The target is the MHD domain of human coatomer subunit delta.

Target sequence: MESVHMKIEEKITLTCGRDGGLQNMELHGMIMLRISDDKYGRIRLHVENEDKKGVQLQTHPNVDKKLFTAESLIGLKNPEKSFPVNSDVGVLKWRLQTTEESFIPLTINCWPSESGNGCDVNIEYELQEDNLELNDVVITIPLPSGVGAPVIGEIDGEYRHDSRRNTLEWCLPVIDAKNKSGSLEFSIAGQPNDFFPVQVSFVSKKNYCNIQVTKVTQVDGNSPVRFSTETTFLVDKYEIL

Starting binder sequence: MTFEEKVEVIGEWVADGPERSFRIVYRWAENDPKQFQQFVDWYDLTDEEVEKLKEILEEYKNR

The predicted pose of the binder on its target:
């Protein structure tokens, strides 16, 4: 971790209908800057924005918006001032809001079917972008109370039955281009409505939008500064209702 | 920029939302005078605005 360190954090919120369709998707991203050595307080961040998803960008009020718009640089309005040291400060934000289904990074479909006195439930995931790597994926399906454990059929990945919470957790340590799709089948007493809402969580070290800091320079003389970056893309809330 | 606008910016940009942002600022005001002064300078708060802000921060005393 260098004396100039950036945290890039994206949070996604999705609501989908059980019959398909995206009701709402929101993504919020931010670059937080942390400087631990005050000799690097007067710097500029060079941003490459290759976003194709149509995000809206906003600079912090102390950042020179004209400089950012014209040159893709994050620098203070007053170049003689320093960024704060030993604290995280937000410098750039972006936001996306959409109902376009093609923007969903990981789709989940759940099909319960009545069979005798119970239900056969089929769940599938599909990764929609090959360059994403989703870690610690958990797909949580509610179960009816008082009916015993689900009988697991075909499964990609692992499962955990939480009898205290009446949930079936479908766990995939990694979803990437090598396992872009997968399925889970189980049977349990219940009715189709019992298995909604389905909840999804994941984290990734690759941000969803193609926005990156590629270079840091000093205000004086434009000399390069070593920097480090930490990227997190995670789910705030993802439900299939 | 008005005081009300500064409060909004503080809530949006110190952390990822006003609850966490004002909790952090409260802790600086109580425990870290160097960080608090940098924060005051960063948001161009006047002495009067600092006193007004401290009234708001009292809501975050135990959070």
């Amino acid at each position: 971790m260098e004396s100039v360190h950036m945290k890039i954090e994206e949070k996604i919120t999705l609501t989908c209908g059980r019959d398909g369709g995206l009701q709402n998707m929101e993504l919020h991203g931010m670059i937080m800057l942390r400087i631990s050595d005050d000799k690097y307080g007067r710097i500029r961040l060079h941003v490459e924005n290759e976003d194709k998803k149509g995000v809206q960008l906003q600079t912090h009020p102390n950042v020179d918006k004209k400089l950012f718009t014209a040159e893709s640089l994050i620098g203070l309005k007053n170049p003689e001032k320093s960024f704060p040291v030993n604290s995280d400060v937000g410098v750039l934000k972006w936001r996306l809001q959409t109902t376009e289904e093609s923007f969903i990074p990981l789709t989940i479909n759940c099909w319960p079917s009545e069979s005798g006195n119970g239900c056969d439930v089929n769940i599938e995931y599909e990764l929609q972008e090959d360059n994403l790597e989703l870690n610690d994926v958990v797909i949580t399906i509610p179960l009816p109370s008082g009916v015993g454990a689900p009988v697991i059929g075909e499964i990609d990945g692992e499962y955990r039955h939480d009898s205290r919470r009446n949930t079936l957790e479908w766990c995939l340590p990694v979803i990437d281009a090598k396992n872009k799709s997968g399925s889970l089948e189980f049977s349990i007493a219940g009715q189709p409505n019992d298995f909604f809402p389905v909840q999804v969580s994941f984290v990734s070290k690759k941000n969803y939008c193609n926005i990156q800091v590629t270079k840091v320079t000093q205000v004086d003389g434009n000399s390069p500064v070593r920097f480090s970056t930490e990227t997190t893309f995670l789910v705030d809330k993802y439900e299939i209702l | 920029m008005t005081f009300e606008e500064k409060v909004e910016v503080i809530g949006e940009w110190v952390a990822d939302g006003p609850e966490r942002s004002f909790r952090i600022v409260y802790r600086w005001a109580e425990n870290d005078p160097k960080q608090f002064q940098q924060f005051v300078d960063w948001y161009d708060l006047t002495d009067e605005e600092v006193e007004k802000l401290k009234e708001i921060l009292e809501e975050y005393k135990n959070r």

All structures and binding outcomes described here are computed predictions, not assay measurements.

## Trp28Gln

Predicted binding is slightly improved in the Trp28Gln variant. Position 28, in binder helix 2, only grazes target Ser87 with either side chain, while binder Gln35 gains packing against target Asn86. The large aromatic ring appears dispensable here, and this variant becomes the parent sequence.

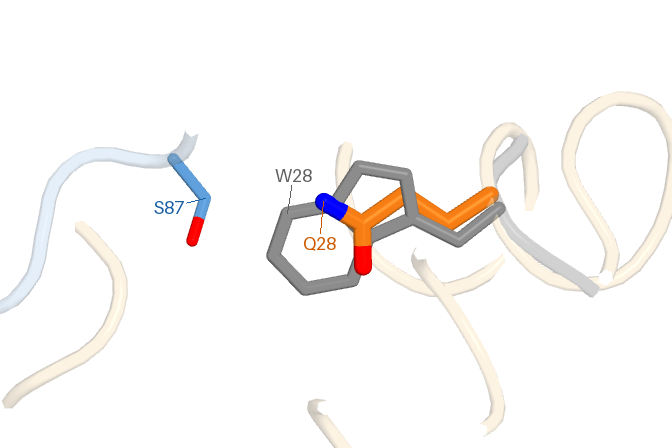
Trp28Gln beside target Ser87, with the old side chain in gray, the new one in orange and target residues in blue. Dashes in these pictures mark polar contacts in a single prediction; a bond that most other predictions lack is treated as absent in the text.

## Val9Tyr

Against the parent sequence, the Val9Tyr variant loses heavily on predicted affinity. Both residues rest on target Pro61 from binder helix 1. Although some contacts form elsewhere, the backbone hydrogen bond from binder Trp13 to target Gly90 is lost, as is the salt bridge from binder Asp16 to target Lys11. Tyrosine may disturb how the helix sits, and valine is retained.

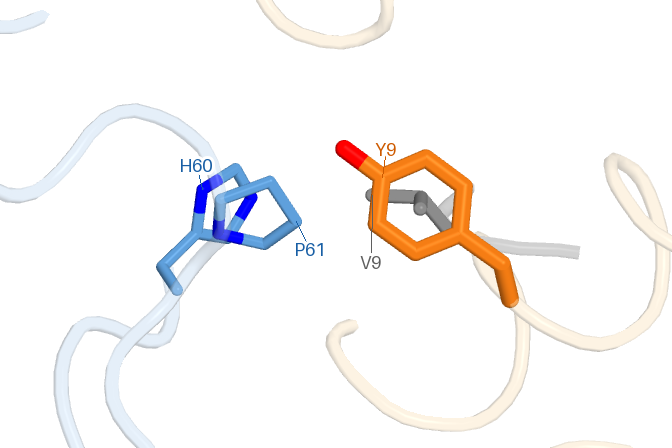
Val9Tyr with target His60 and Pro61.

## Trp42His

According to the model, Trp42His likely diminishes binding greatly. In binder helix 3, Trp42 lies against target His60, Asn62, Leu76, Phe83 and Pro84 and makes a backbone hydrogen bond to Asn62. With histidine, the binder cannot be placed reliably. The smaller, more polar ring may suit this partly hydrophobic patch poorly, and the mutation is discarded.

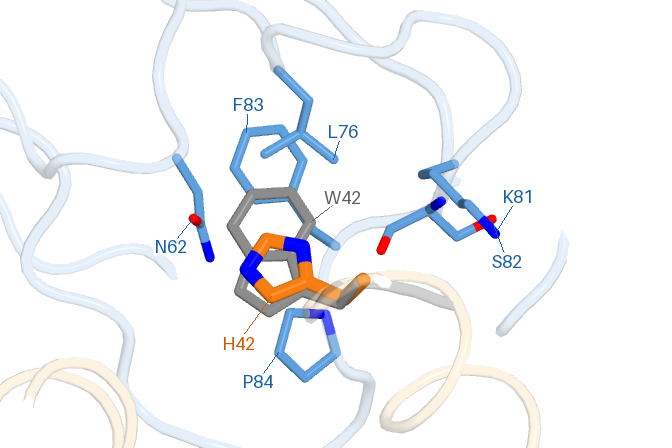
Trp42His, with the parent overlaid on the new pose, near target Asn62, Leu76, Phe83 and Pro84.

## Trp42Arg

The Trp42Arg variant is dropped, as it is predicted to bind far worse. No dependable pose emerges, so the arginine's contacts cannot be assigned. A flexible, charged side chain is probably a poor substitute for a broad ring against target Leu76, Phe83 and Pro84.

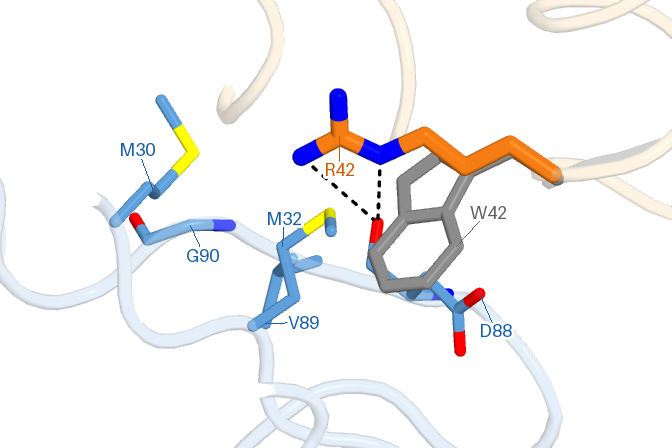
Trp42Arg, with the parent overlaid on the new pose, near target Met30, Met32, Asp88 and Val89.

## Trp13Phe

With Trp13Phe, the binder's computed affinity holds about steady. Trp13 in helix 1 spans target Gln58 to Pro61 and Gly90 to Lys93. Phenylalanine gives up target Val91 and Leu92 but keeps the remaining packing and the backbone hydrogen bond to Gly90, which may be why the smaller ring suffices. The parent sequence is unchanged.

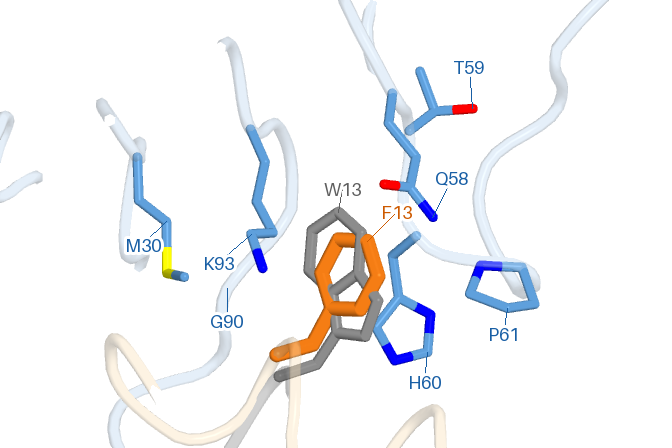
Trp13Phe among target Gln58, Thr59, His60, Pro61, Gly90 and Lys93.

## Trp42Phe

Modelled binding is impaired in the Trp42Phe variant. Phenylalanine keeps the tryptophan's partners, reaches target Val89 and adds a backbone hydrogen bond to target Lys81. However, binder Glu12 and Asp16 lose their salt bridges to target Lys93 and Lys11, and binder Gln35 loses its hydrogen bond to the backbone of target Asn86. The cost may lie in these more distant changes, and the variant is set aside.

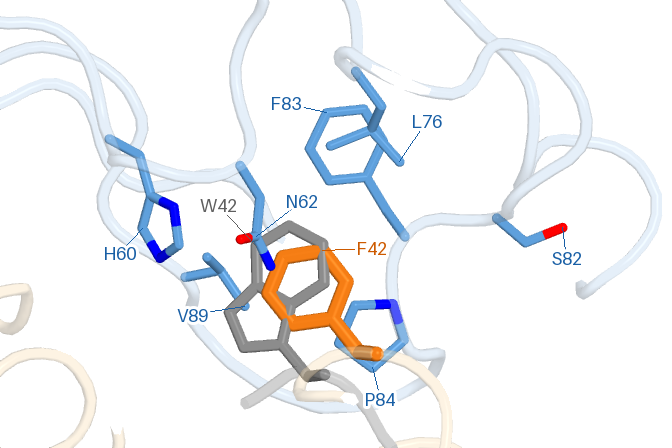
Trp42Phe among target His60, Asn62, Leu76, Phe83, Pro84 and Val89.

## Val9Gln

Compared with the parent sequence, Val9Gln loses by a wide margin on predicted affinity. Glutamine still meets target Pro61, while binder Arg20 comes near the like-charged target Lys7. These contacts do not readily explain so large a loss, but together with Val9Tyr the result suggests a preference for a compact, nonpolar residue. Valine stays.

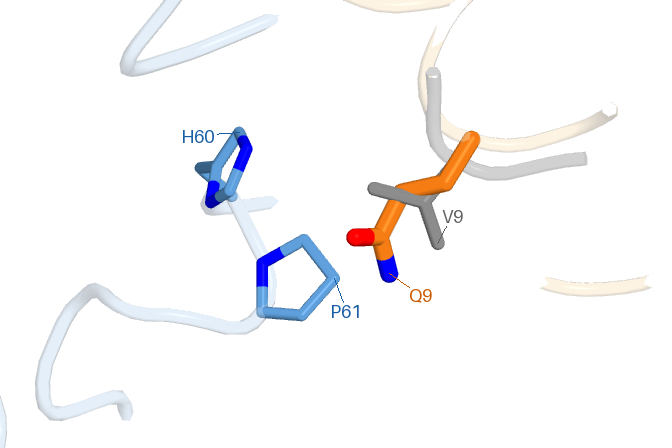
Val9Gln with target His60 and Pro61.

## Asp16Trp

The model indicates that Asp16Trp likely enhances binding slightly. Aspartate in this binder loop forms a salt bridge with target Lys11. Tryptophan instead hydrogen-bonds to target Glu9 and lies across the strand residues Glu9, Lys11, His28, Gly29 and Met30. Broad coverage of this target surface plausibly outweighs the lost charge pair, and the mutation joins Trp28Gln in the parent sequence.

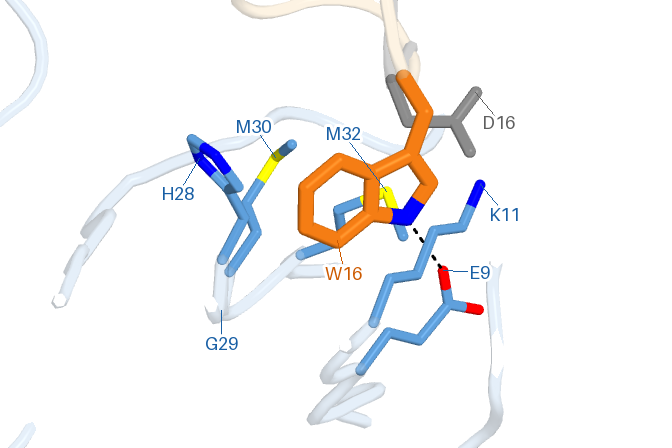
Asp16Trp with target Glu9, Lys11, His28, Gly29 and Met30.

## Trp13Thr

The Trp13Thr variant brings no appreciable gain or loss in predicted binding. The tryptophan's extensive packing shrinks to target His60 alone, but the backbone hydrogen bond to target Gly90 persists, and binder Met1 now reaches target Pro61. In this parent, the backbone contact may matter more than the ring. The mutation is not adopted.

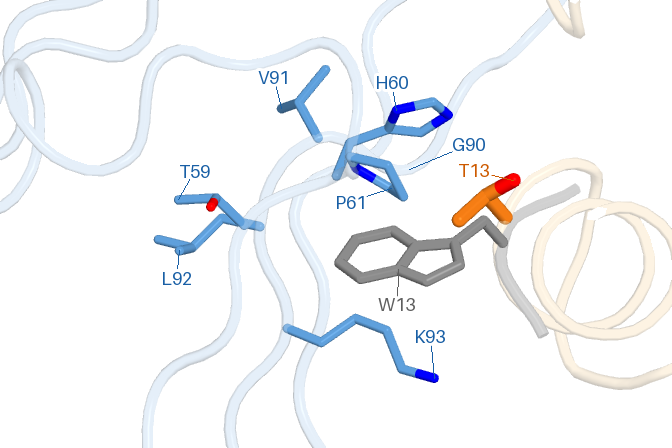
Trp13Thr with target His60, Pro61 and Gly90 to Lys93.

## Glu12His/Trp16Ile

When the binder carries Glu12His/Trp16Ile, its expected affinity falls sharply. Glu12 in helix 1 makes a salt bridge and a backbone hydrogen bond with target Lys93, whereas histidine only brushes target Met30 and Lys93. Binder Ile16 finds no lasting contact, and binder Trp13 loses its backbone bond to target Gly90. Neither mutation is tested alone, so the loss cannot be apportioned, and both are discarded.

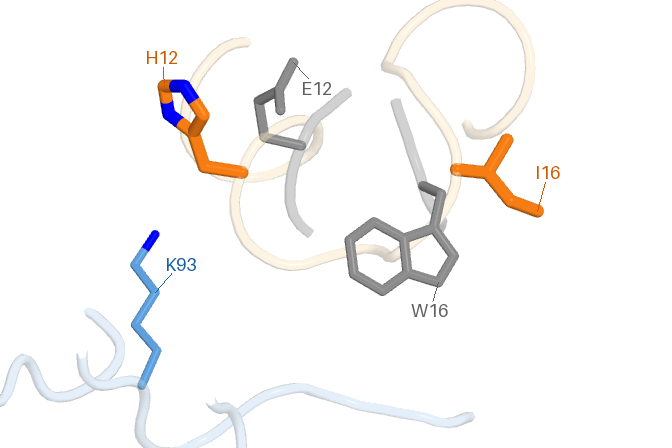
Glu12His/Trp16Ile, with the parent overlaid on the new pose, and target Lys93.

## Trp16Gly

Binding is predicted to be impaired in the Trp16Gly variant. Without a side chain, this loop position loses its hydrogen bond to target Glu9 and its packing across the strands, leaving only a faint contact with target Met30. Added loop flexibility may also contribute. The parent sequence keeps Trp16.

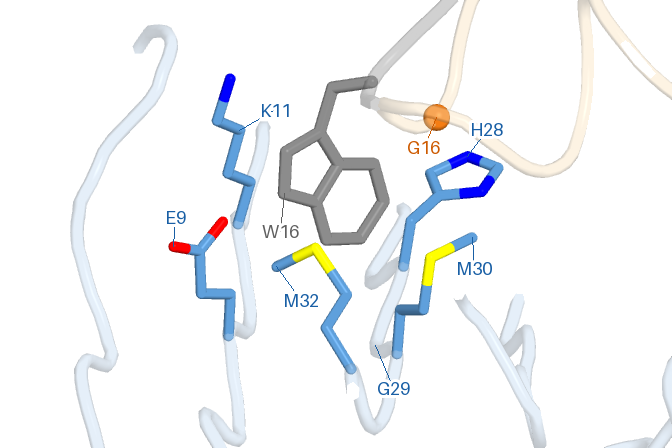
Trp16Gly with target Glu9, Lys11, His28, Gly29 and Met30.

## Trp13Val

Against the parent sequence, the Trp13Val variant falls far behind on computed affinity and is rejected. The tryptophan's seat between target His60 and Gly90 gives way to an uncertain pose. Because the similarly shaped threonine is tolerated, neither small size nor branching alone accounts for this, and the contacts offer no explanation.

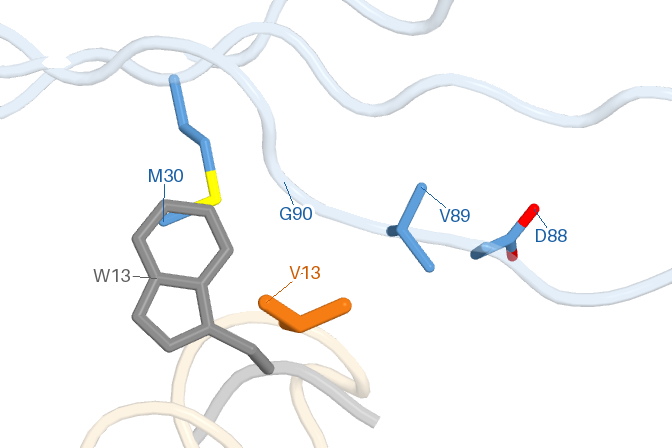
Trp13Val, with the parent overlaid on the new pose, near target Met30, Asp88, Val89 and Gly90.

## Trp13Ser

By the model's account, Trp13Ser likely has little effect on binding. Serine gives up all of the ring's packing but retains the backbone hydrogen bond to target Gly90. Binder Met1 gains contact with target Pro61, and binder Gln35 hydrogen-bonds to target Ser87, which may compensate. The parent sequence stays as it is.

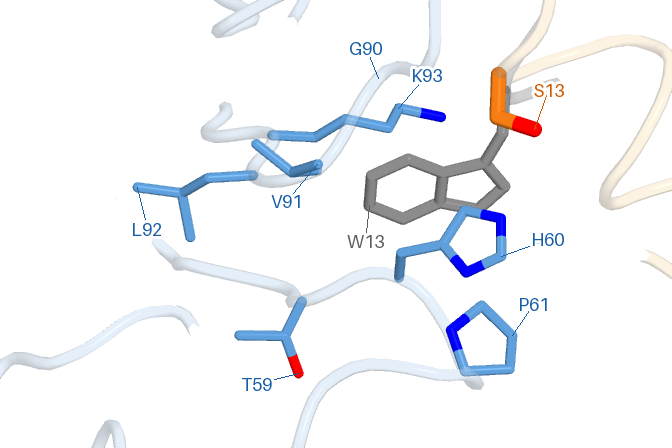
Trp13Ser with target His60, Pro61 and Gly90 to Lys93.

## Gln38Tyr

The Gln38Tyr variant is dropped, with far weaker predicted binding. Gln38 in binder helix 3 rests against target Val85 and hydrogen-bonds to its backbone, whereas tyrosine yields no trustworthy arrangement of the complex. A rigid ring may be unable to reproduce the fit of the flexible amide.

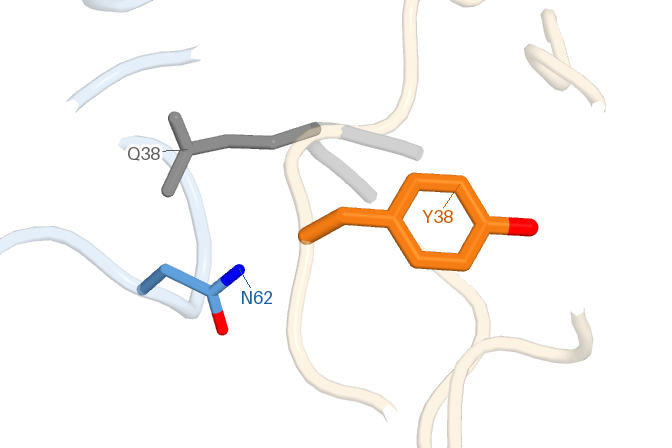
Gln38Tyr, with the parent overlaid on the new pose, and target Asn62.

## Trp16Glu

With Trp16Glu, the binder's modelled affinity falls slightly. Glutamate packs against target Lys11 and forms a salt bridge with it, but gives up the wider strand coverage and sits near the like-charged target Glu9. The charge pair may explain why the penalty is milder than for glycine. Trp16 is retained.

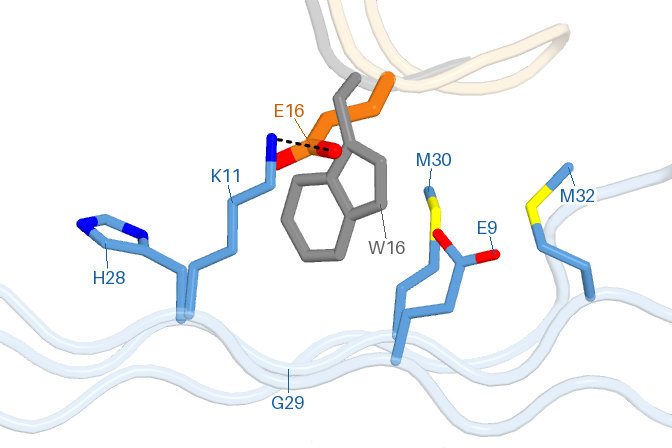
Trp16Glu with target Glu9, Lys11, His28 and Met30.

## Gln35Val/Trp42Phe

Predicted binding is improved in the Gln35Val/Trp42Phe variant. In binder helix 3, Val35 keeps the packing against target Asn86 but not the glutamine's hydrogen bond. Phe42 preserves the tryptophan's contacts and adds a backbone hydrogen bond to target Lys81. New hydrogen bonds also link binder Gln28, Asp41 and Tyr43 to target Ser87, Lys81 and His60, respectively, suggesting a better seating of the helices.

Trp42Phe alone is unfavorable in an earlier parent lacking Trp16, and Gln35Val is never isolated, so neither can be credited individually. Both enter the parent sequence.

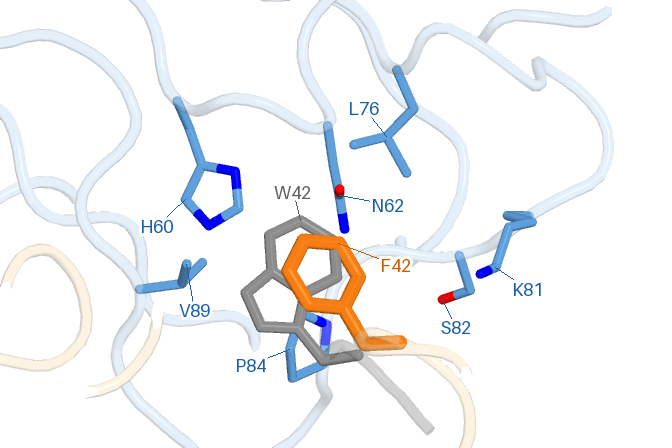
Trp42Phe in the double variant, with target His60, Asn62, Leu76, Lys81, Pro84 and Val89.

## Trp13Ser in the Val35/Phe42 parent

Against the updated parent sequence, Trp13Ser loses on predicted affinity. As before, serine keeps the backbone bond to target Gly90 and forfeits the ring's packing. This time binder Met1 gains no contact with target Pro61, and the side chain of binder Val35 cannot hydrogen-bond to target Ser87, so the earlier compensation may be missing. Trp13 is retained.

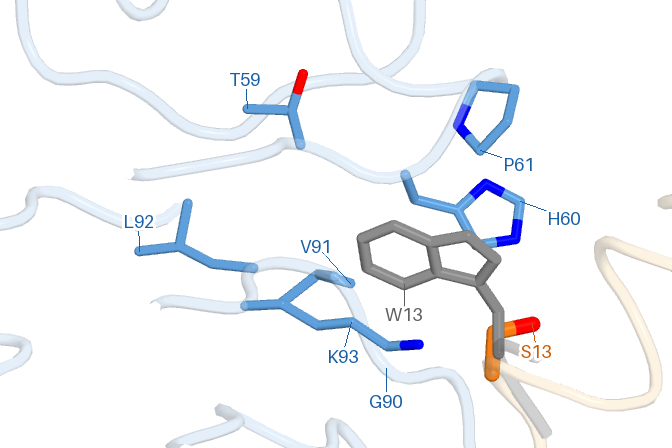
Trp13Ser with target Thr59 to Pro61 and Gly90 to Lys93.

## Final design and target preferences

The best design is Asp16Trp/Trp28Gln/Gln35Val/Trp42Phe. It is predicted to bind far better than the starting sequence, with a confidently modelled interface.

Final binder sequence: MTFEEKVEVIGEWVAWGPERSFRIVYRQAENDPKVFQQFVDFYDLTDEEVEKLKEILEEYKNR

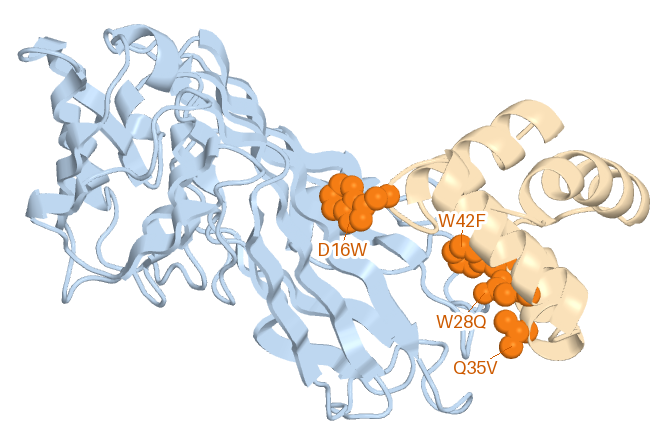
The final complex, with the target in pale blue, the binder in pale orange and side chains that differ from the start as orange spheres.

The predictions favor a binder whose main packing comes from aromatic residues at positions 13, 16 and 42. Trp13 covers the target around His60 and Gly90 and pairs with the Gly90 backbone; phenylalanine, threonine and serine are tolerated in earlier parents, but serine is not in the final one. Trp16 covers the target strands from Glu9 and Lys11 across to Met30, slightly outperforming acidic residues. Position 42 calls for a hydrophobic ring against target Leu76, Phe83 and Pro84, either tryptophan or, alongside binder Val35 and Trp16, phenylalanine.

Around these anchors, the models favor compact binder Val9 on target Pro61, Gln38 at the backbone of target Val85 and, slightly, Gln28 near target Ser87. The predictions disfavor tyrosine or glutamine at binder position 9, valine at 13, glycine at 16, tyrosine at 38, histidine or arginine at 42, and the Glu12His/Trp16Ile pair.